The target is an RNA-binding protein from Eubacteriales, and the sequence shown may be one domain of it.

Target sequence: MPFDVSDIVSPTRGHDSGTLLFIVKLEDNYAYLVDGKHRPLSRPKKKNIRHIRRVGRSDCPAAEKIRKGEPLTDSEIRRSLARFATGASEDEGGM

Starting binder, a 90-residue minibinder: QPRDYLVVLFLDDGEVEQVPIESVTFRRDPGGRATARVTADTKDRKASFIQLSFRNPDGETVHYPVKSARQLTPADPKTRVATFELELAN

The two are predicted to dock like this:
Amino acid sequence: MPFDVSDIVSPTRGHDSGTLLFIVKLEDNYAYLVDGKHRPLSRPKKKNIRHIRRVGRSDCPAAEKIRKGEPLTDSEIRRSLARFATGASEDEGGM
Amino acid sequence: QPRDYLVVLFLDDGEVEQVPIESVTFRRDPGGRATARVTADTKDRKASFIQLSFRNPDGETVHYPVKSARQLTPADPKTRVATFELELAN
């Protein structure tokens, strides 16, 4: 499945490996990634799409704003990723 | 009061940089489509705009994701400045 803006991904290589980030822009074979913390909206990380994997998609408020091009803040990005991580990882936590 | 800044991100080598802007003008179509025209020093690089940012009078930084950008003028050979149109809404 092709990548799309607002997808939640994780780098498979490099310093950010294992973290969750939103795609805010796609250009050729590259994606621009933000997490609102280490990679804020003002300094996205450019990654080759071969070096990221889709973790999921979300209809959370931040994802909707990314798709619509509406203004958003780093706080919104962080909250949406934290919420996604909690919901997406529940079966690993067990008790 | 002048806007505090714009963030322009463009990468032909995988780097992300803040690029100062000279001016910005916002426009909104009757259908709600929002665009911004900016003039910015291209630094002799491929100019891709990822986000447009400014500081509100209340001190909050607002980031506008840029859906697309197109260059409207060639970069000036001396100043490297070009005009771009940014699409901010679907």
């Amino acid at each position: 499945m092709p990548f799309d803006v607002s997808d939640i991904v994780s780098p498979t290589r490099g310093h950010d490996s294992g973290t969750l980030l939103f795609i805010v822009k796609l250009e050729d074979n590259y994606a621009y990634l933000v997490d609102g913390k280490h990679r804020p909206l003002s300094r996205p990380k450019k990654k080759n799409i071969r070096h990221i994997r889709r973790v999921g998609r979300s209809d959370c408020p931040a994802a909707e704003k990314i798709r619509k091009g509406e203004p958003l803040t780093d706080s919104e990005i962080r909250r949406s990723l934290a919420r996604f991580a909690t919901g997406a990882s529940e079966d690993e936590g067990g008790m | 009061q002048p806007r505090d800044y714009l963030v322009v991100l463009f990468l032909d080598d995988g780097e992300v940089e803040q690029v100062p802007i000279e001016s910005v003008t916002f426009r909104r179509d009757p259908g709600g489509r929002a665009t911004a025209r900016v003039t910015a020093d291209t630094k002799d690089r491929k100019a891709s705009f990822i986000q447009l940012s400014f500081r509100n009078p209340d001190g909050e930084t607002v980031h506008y994701p840029v859906k697309s950008a197109r260059q409207l003028t060639p970069a000036d050979p001396k100043t490297r400045v070009a005009t771009f149109e940014l699409e901010l809404a679907n």

Structures and binding effects alike were computed from models, not measured, and every outcome below is a prediction.

## Mutant 1: Leu11Phe/Pro65Ala

Leu11Phe, in a binder loop, was combined with Pro65Ala, in binder strand 6. Predicted binding was weaker than for the parent sequence, here the starting binder, which was kept. Neither the parent nor the mutant was modelled in a reliable position on the target, so contacts cannot explain the result. The pair enlarged one nonpolar side chain and trimmed another, and the two effects cannot be separated.

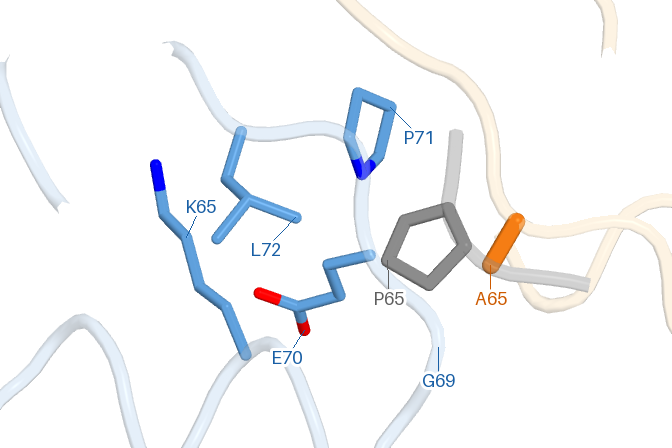
Close-up of the binder's Pro65Ala swap, with the old side chain in gray, the new one in orange and target residues including Gly69, Glu70 and Pro71 in blue. In every panel, a dashed line is a polar contact in that particular model; the text goes by what most predictions agree on, which may be fewer bonds.

## Mutant 2: Leu9Gln

This swap, in binder strand 1, was disfavored by the calculation, and the parent sequence stayed unchanged. Again, no dependable interface was modelled before or after, so no specific contact can be blamed. One plausible inference is that replacing a greasy side chain with a polar one removed nonpolar surface that could have helped binding.

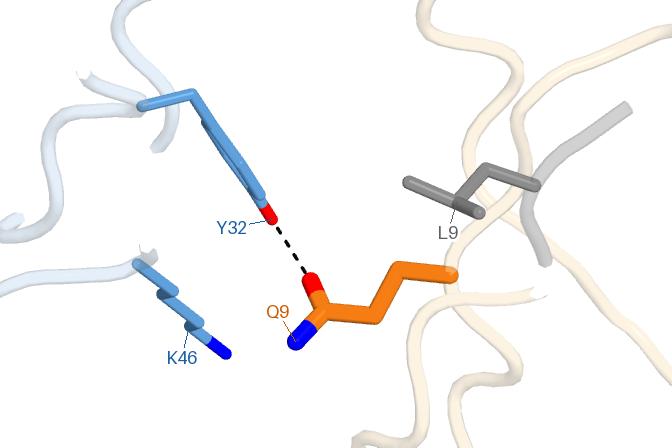
Close-up of Leu9Gln, with the old binder laid onto the new pose and target residues Tyr32 and Lys46 drawn.

## Mutant 3: Leu9Ile/Ile50Leu

Two nonpolar residues were exchanged for others of similar size, one in binder strand 1 and one in strand 5. Together they were predicted to be strongly beneficial, and both were carried forward into a new parent sequence. Where the previous parent had no reliable placement, the mutant had defined contacts: Ile9 lay against target Tyr32, and Leu50 against target Lys25. Nonpolar side chains can pair with an aromatic ring and with the carbon chain of a lysine, which may be why this suited the site. The share owed to each swap is unknown.

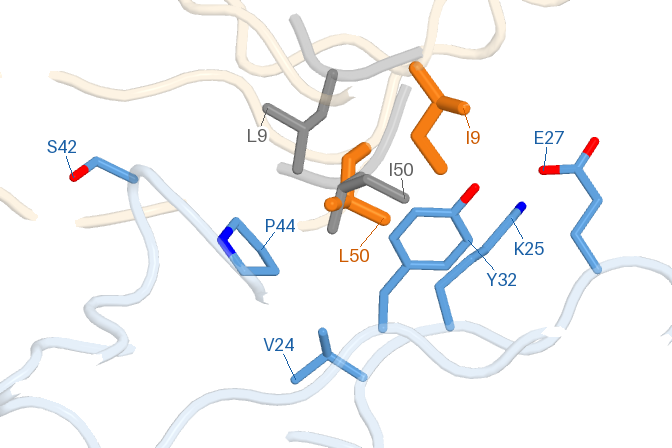
Close-up of Leu9Ile and Ile50Leu beside target residues including Lys25 and Tyr32.

## Mutant 4: Gln51Tyr

This swap, in binder strand 5 next to Leu50, was predicted to be beneficial, and it joined the parent sequence. The glutamine had touched target Leu41 and its side chain had hydrogen-bonded to that residue's backbone. The tyrosine gave up the hydrogen bond but kept the contact with Leu41. Elsewhere, binder Gln18 gained contact with target Ser42. The larger aromatic surface probably suited the nonpolar leucine better, enough to outweigh the lost hydrogen bond.

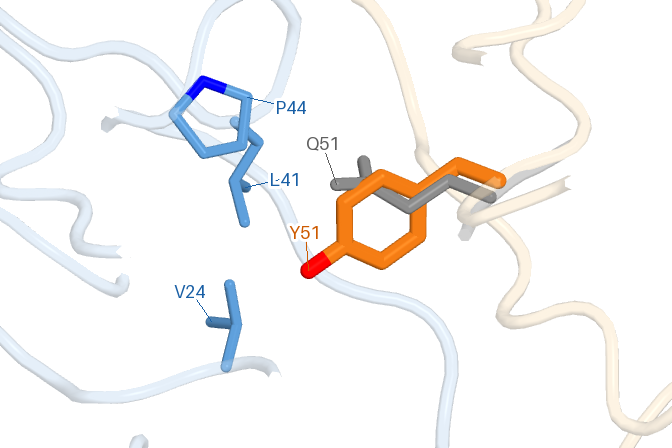
Close-up of Gln51Tyr beside target residues Val24, Leu41 and Pro44.

## Mutant 5: Glu60Asp

Shortening this acidic side chain in binder strand 6 was predicted to be about neutral, and the parent sequence was retained. Glu60 had rested on target Thr73 and hydrogen-bonded to target Ser75. Asp60 kept only a marginal contact with Ser75, and binder Val62 lost its contact with target Pro71. The shorter side chain plausibly reached less far, but the contacts do not show why these losses carried no clear predicted cost.

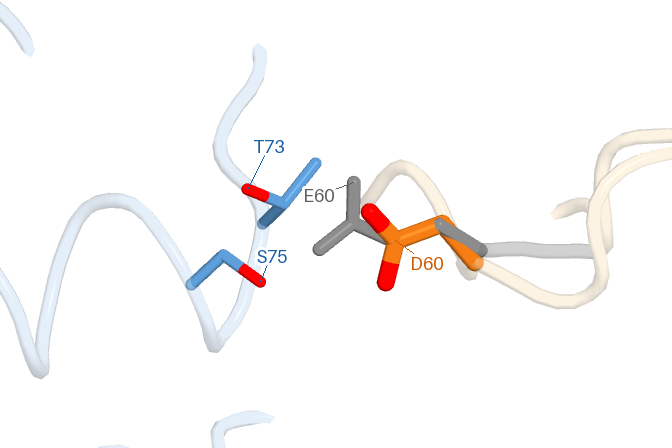
Close-up of Glu60Asp beside target residues Thr73 and Ser75.

## Mutant 6: Tyr5Gln

Swapping this strand 1 aromatic residue for a polar one was predicted to be strongly deleterious, and the parent sequence stood. Tyr5 had packed against target Ser42, whereas Gln5 held no lasting contact with the target. The disruption spread: binder Val7 lost Ser42, Ile9 lost target Tyr32, and the hydrogen bond from Gly14's backbone to Tyr32 disappeared. Phe10 touched Tyr32 instead, without rescuing the prediction. Loss of the broad aromatic surface is a likely contributor.

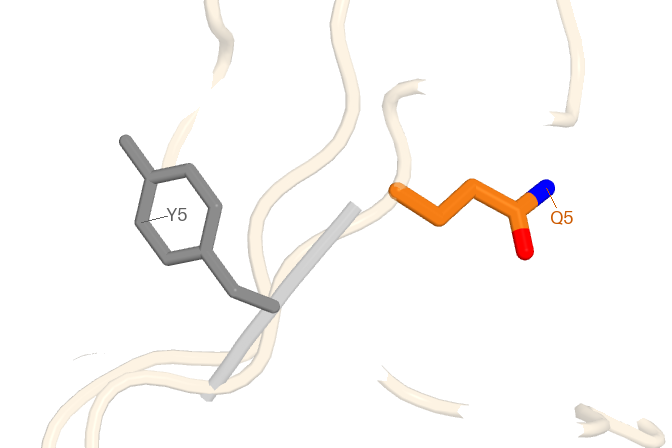
Close-up of Tyr5Gln, with the old binder laid onto the new pose and no target residue near enough to be drawn.

## Mutant 7: Val16Ile/Tyr51Asp

A strand 2 valine was enlarged and the strand 5 tyrosine was replaced by a small acid. The combination was expected to hurt binding badly, and neither swap was kept. Ile16 preserved Val16's contacts with target Tyr32 and Pro44. Asp51, by contrast, retained only a trace of Tyr51's contact with target Leu41. Gly14's backbone hydrogen bond to Tyr32 was also lost, while Leu50 gained contact with Pro44. A charged side chain is a poor match for leucine, which points toward Tyr51Asp, but the pair does not isolate the cause.

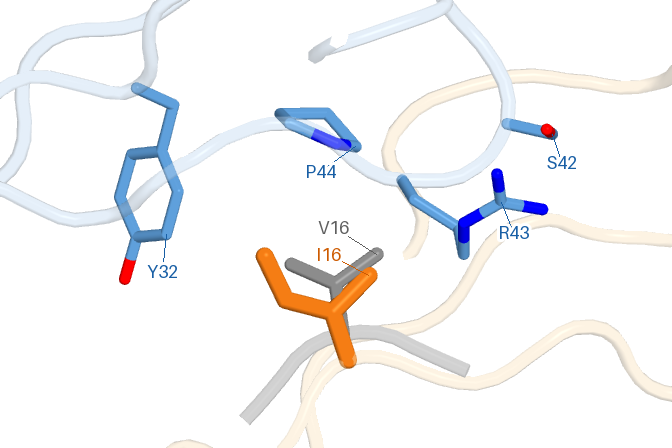
Close-up of Val16Ile beside target residues Tyr32, Ser42, Arg43 and Pro44.

## Mutant 8: Gln18Met

With this strand 2 swap, predicted binding was essentially unchanged, so the parent sequence remained in place. Gln18 had both touched target Ser42 and hydrogen-bonded to it. Met18 preserved the touch but not the hydrogen bond. The methionine's nonpolar surface may have made up for the missing polar interaction.

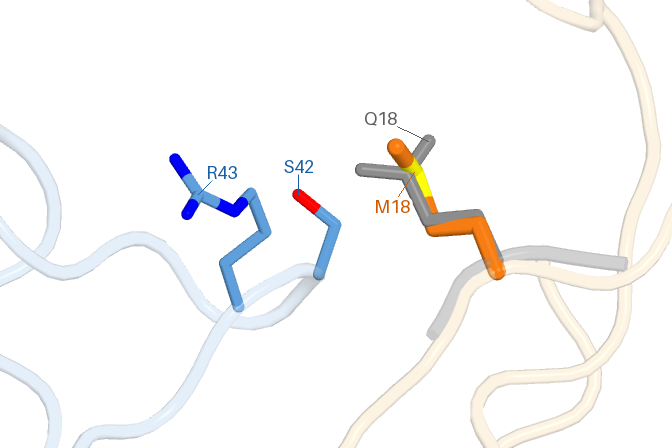
Close-up of Gln18Met beside target residues Ser42 and Arg43.

## Mutant 9: Pro65Lys/Ala89Tyr

These swaps changed a strand 6 proline and a loop alanine that both met target Gly69. The calculation found the pair close to neutral, and the parent sequence was not replaced. Lys65 kept contact with Gly69, lost the one Pro65 had made with target Glu70, and gained a side-chain hydrogen bond to the backbone of target Ile66. Tyr89 still touched Gly69 despite its much greater size. The new hydrogen bond may have offset the lost contact, though the individual effects remain unknown.

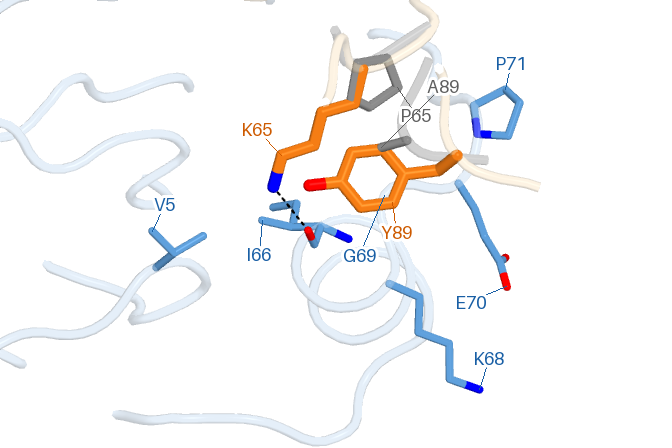
Close-up of Pro65Lys and Ala89Tyr beside target residues including Ile66, Gly69 and Glu70.

## Mutant 10: Val7Ile

This small enlargement in binder strand 1 was strongly disfavored by the calculation, leaving the parent sequence as it was. Val7 had packed on target Ser42, but Ile7 made no stable contact. Tyr5 lost Ser42 as well, Ile9 lost target Tyr32, and Gly14's backbone hydrogen bond to Tyr32 vanished. A new hydrogen bond from Glu60 to target Thr73 did not compensate. The extra bulk may simply not have fitted.

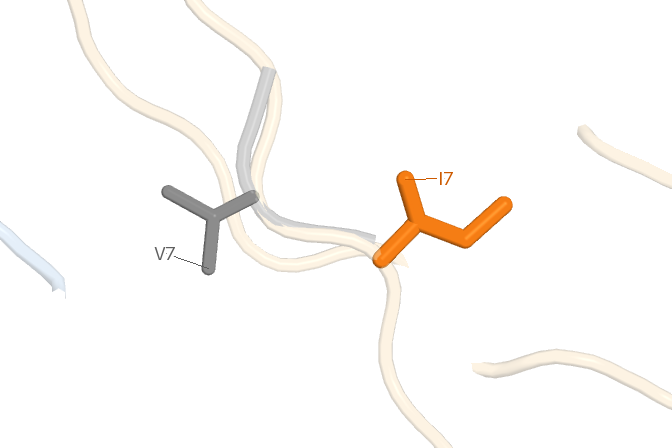
Close-up of Val7Ile, with the old binder laid onto the new pose and no target residue near enough to be drawn.

## Mutant 11: Tyr5Arg

Here the strand 1 tyrosine gave way to a long, positively charged side chain. Predicted binding was weaker, and the parent sequence was kept. Arg5 lost Tyr5's contact with target Ser42. Val7, Ile9 and Gly14 lost their contacts as in the Tyr5Gln mutant, while Val8 reached Ser42, Phe10 reached target Tyr32 and Leu50 reached target Pro44. As with glutamine, the missing aromatic surface is a reasonable explanation; length alone did not replace it.

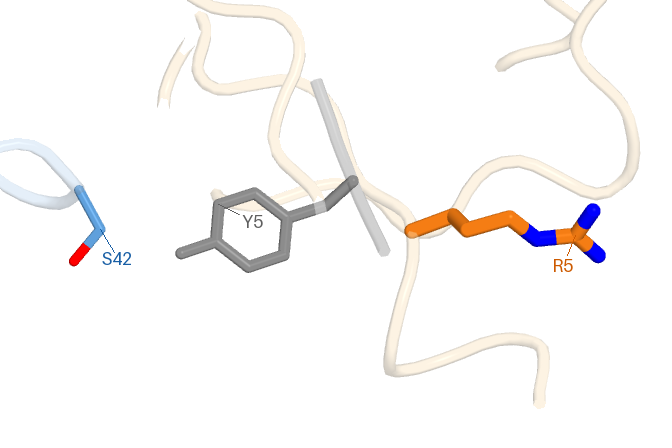
Close-up of Tyr5Arg beside target residue Ser42.

## Mutant 12: Ile9Val

Trimming this strand 1 side chain was predicted to be neutral, with no case for changing the parent sequence. Ile9 had packed on target Tyr32. Val9 did the same and also touched target Lys25. Both residues are compact and nonpolar, which probably explains why the exchange was tolerated.

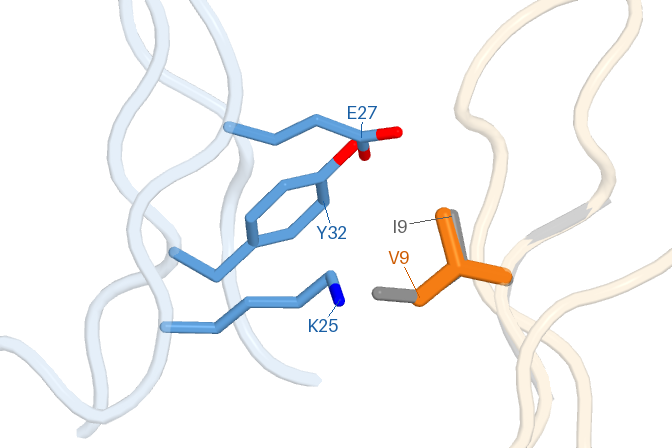
Close-up of Ile9Val beside target residues Lys25, Glu27 and Tyr32.

## Mutant 13: Gln18Glu/Glu60Arg

One swap introduced an acid in strand 2, and the other replaced an acid with a base in strand 6. Together they were predicted to be severely deleterious, and both were dropped. The parent's contacts from Gln18 to target Ser42 and from Glu60 to target Thr73 and Ser75 had no dependable counterpart, because the mutant was not placed reliably. The altered charges may have disturbed the interface, but which swap mattered more cannot be told.

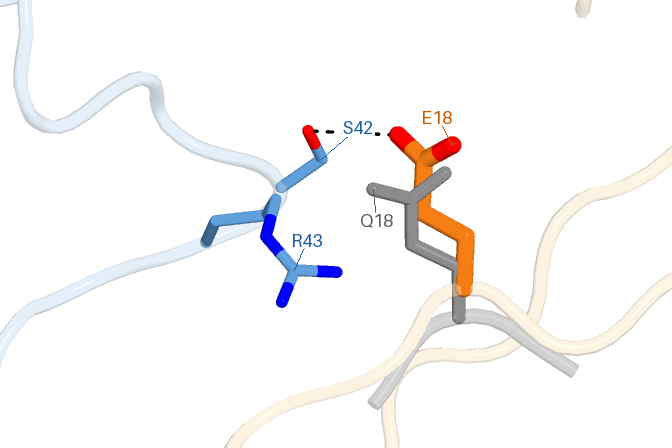
Close-up of Gln18Glu beside target residues Ser42 and Arg43.

## Mutant 14: Gln18Asn

Shortening the strand 2 glutamine while keeping its amide was expected to make little difference, and the parent sequence was unchanged. Asn18 still packed on target Ser42, and its side chain hydrogen-bonded to that residue's backbone. Similar polarity plausibly let the smaller residue do much the same job.

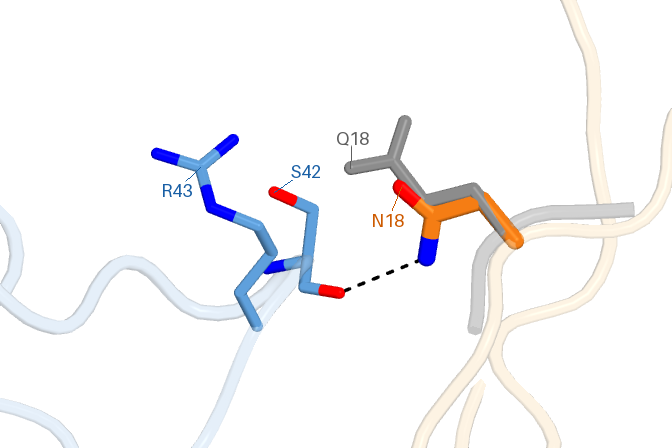
Close-up of Gln18Asn beside target residues Ser42 and Arg43.

## Mutant 15: Gln18Pro

Proline at this strand 2 position was also predicted to be about neutral, and it was not adopted. The contact and hydrogen bond with target Ser42 were lost, and Pro18 packed on target Arg43 instead. Gly14's backbone hydrogen bond to target Tyr32 went too. The new contact may have covered part of the loss, but the contacts do not fully explain the neutral result.

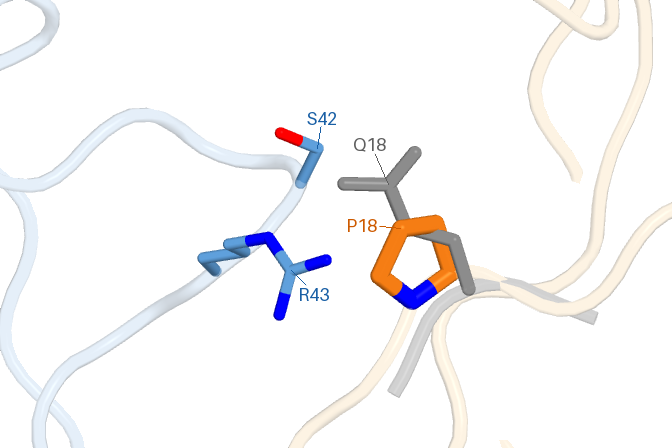
Close-up of Gln18Pro beside target residues Ser42 and Arg43.

## Mutant 16: Ala89Leu

This loop swap left predicted binding about level, and the parent sequence was retained. Ala89 had touched target Gly69, and Leu89 did likewise. Glycine has no side chain to engage, so added nonpolar bulk may have found little more to grip.

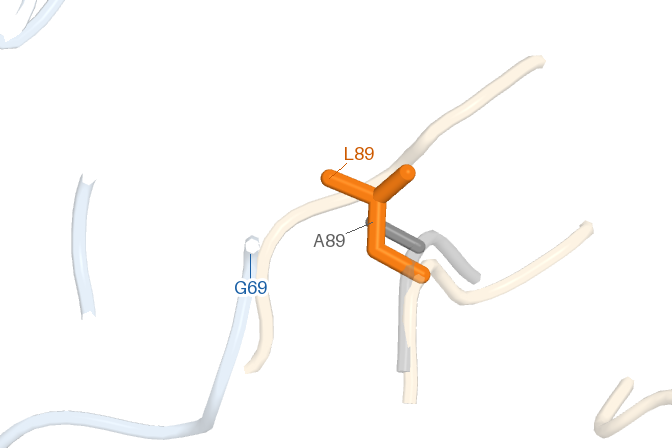
Close-up of Ala89Leu beside target residue Gly69.

## Mutant 17: Val7Leu/Ile9Tyr

Two strand 1 residues were enlarged at once. Predicted binding was much weaker, and neither swap was accepted. Leu7 lost Val7's contact with target Ser42, and Tyr9 lost Ile9's contact with target Tyr32. Tyr5, Gly14 and Val16 also lost contacts, whereas Val8 touched Ser42 and Phe10 touched Tyr32 and Pro44. Excess bulk is a plausible cause, in keeping with the harm predicted for Val7Ile alone, but the contribution of Ile9Tyr is unresolved.

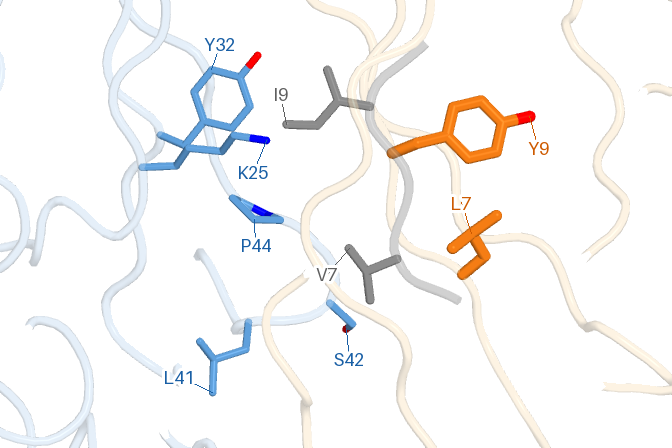
Close-up of Val7Leu and Ile9Tyr beside target residues including Tyr32, Ser42 and Pro44.

## Final sequence

The best design overall was the parent sequence carrying Leu9Ile/Ile50Leu/Gln51Tyr, with much stronger predicted binding than the starting binder.

Final binder: QPRDYLVVIFLDDGEVEQVPIESVTFRRDPGGRATARVTADTKDRKASFLYLSFRNPDGETVHYPVKSARQLTPADPKTRVATFELELAN

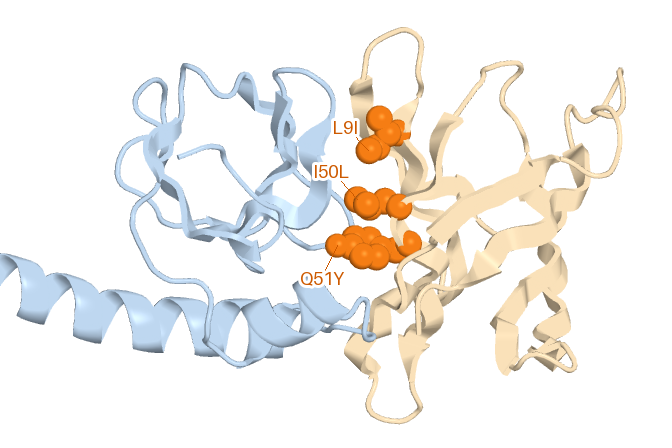
The whole final complex, with the target in pale blue, the binder in pale orange and the side chains of Ile9, Leu50 and Tyr51 as orange spheres.

## What this target wants from a binder

The predictions favor a well-fitted strand 1. Position 5 needs an aromatic tyrosine against target Ser42; glutamine and arginine both failed there. Position 7 needs compact valine, since even isoleucine was costly. Position 9 accepts isoleucine or valine against target Tyr32, while polar glutamine was disfavored in the starting binder and tyrosine was tested only alongside a harmful neighbor.

In strand 5, leucine at 50 and tyrosine at 51 meet target Lys25 and Leu41. Tyrosine at 51 was favored over glutamine, and aspartate there is best avoided, though it was tried only with Val16Ile.

Other positions look more forgiving. Position 18 tolerated methionine, asparagine and proline, so its hydrogen bond to Ser42 seems dispensable. Position 60 accepted either acid; reversing its charge while adding an acid at 18 is a combination to avoid. Position 89 gained nothing clear from greater bulk, and lysine at 65 was tolerated alongside tyrosine at 89. Gly14, Val62, His63 and Tyr64 also contribute modelled contacts, but they were never varied, so their side-chain requirements remain open.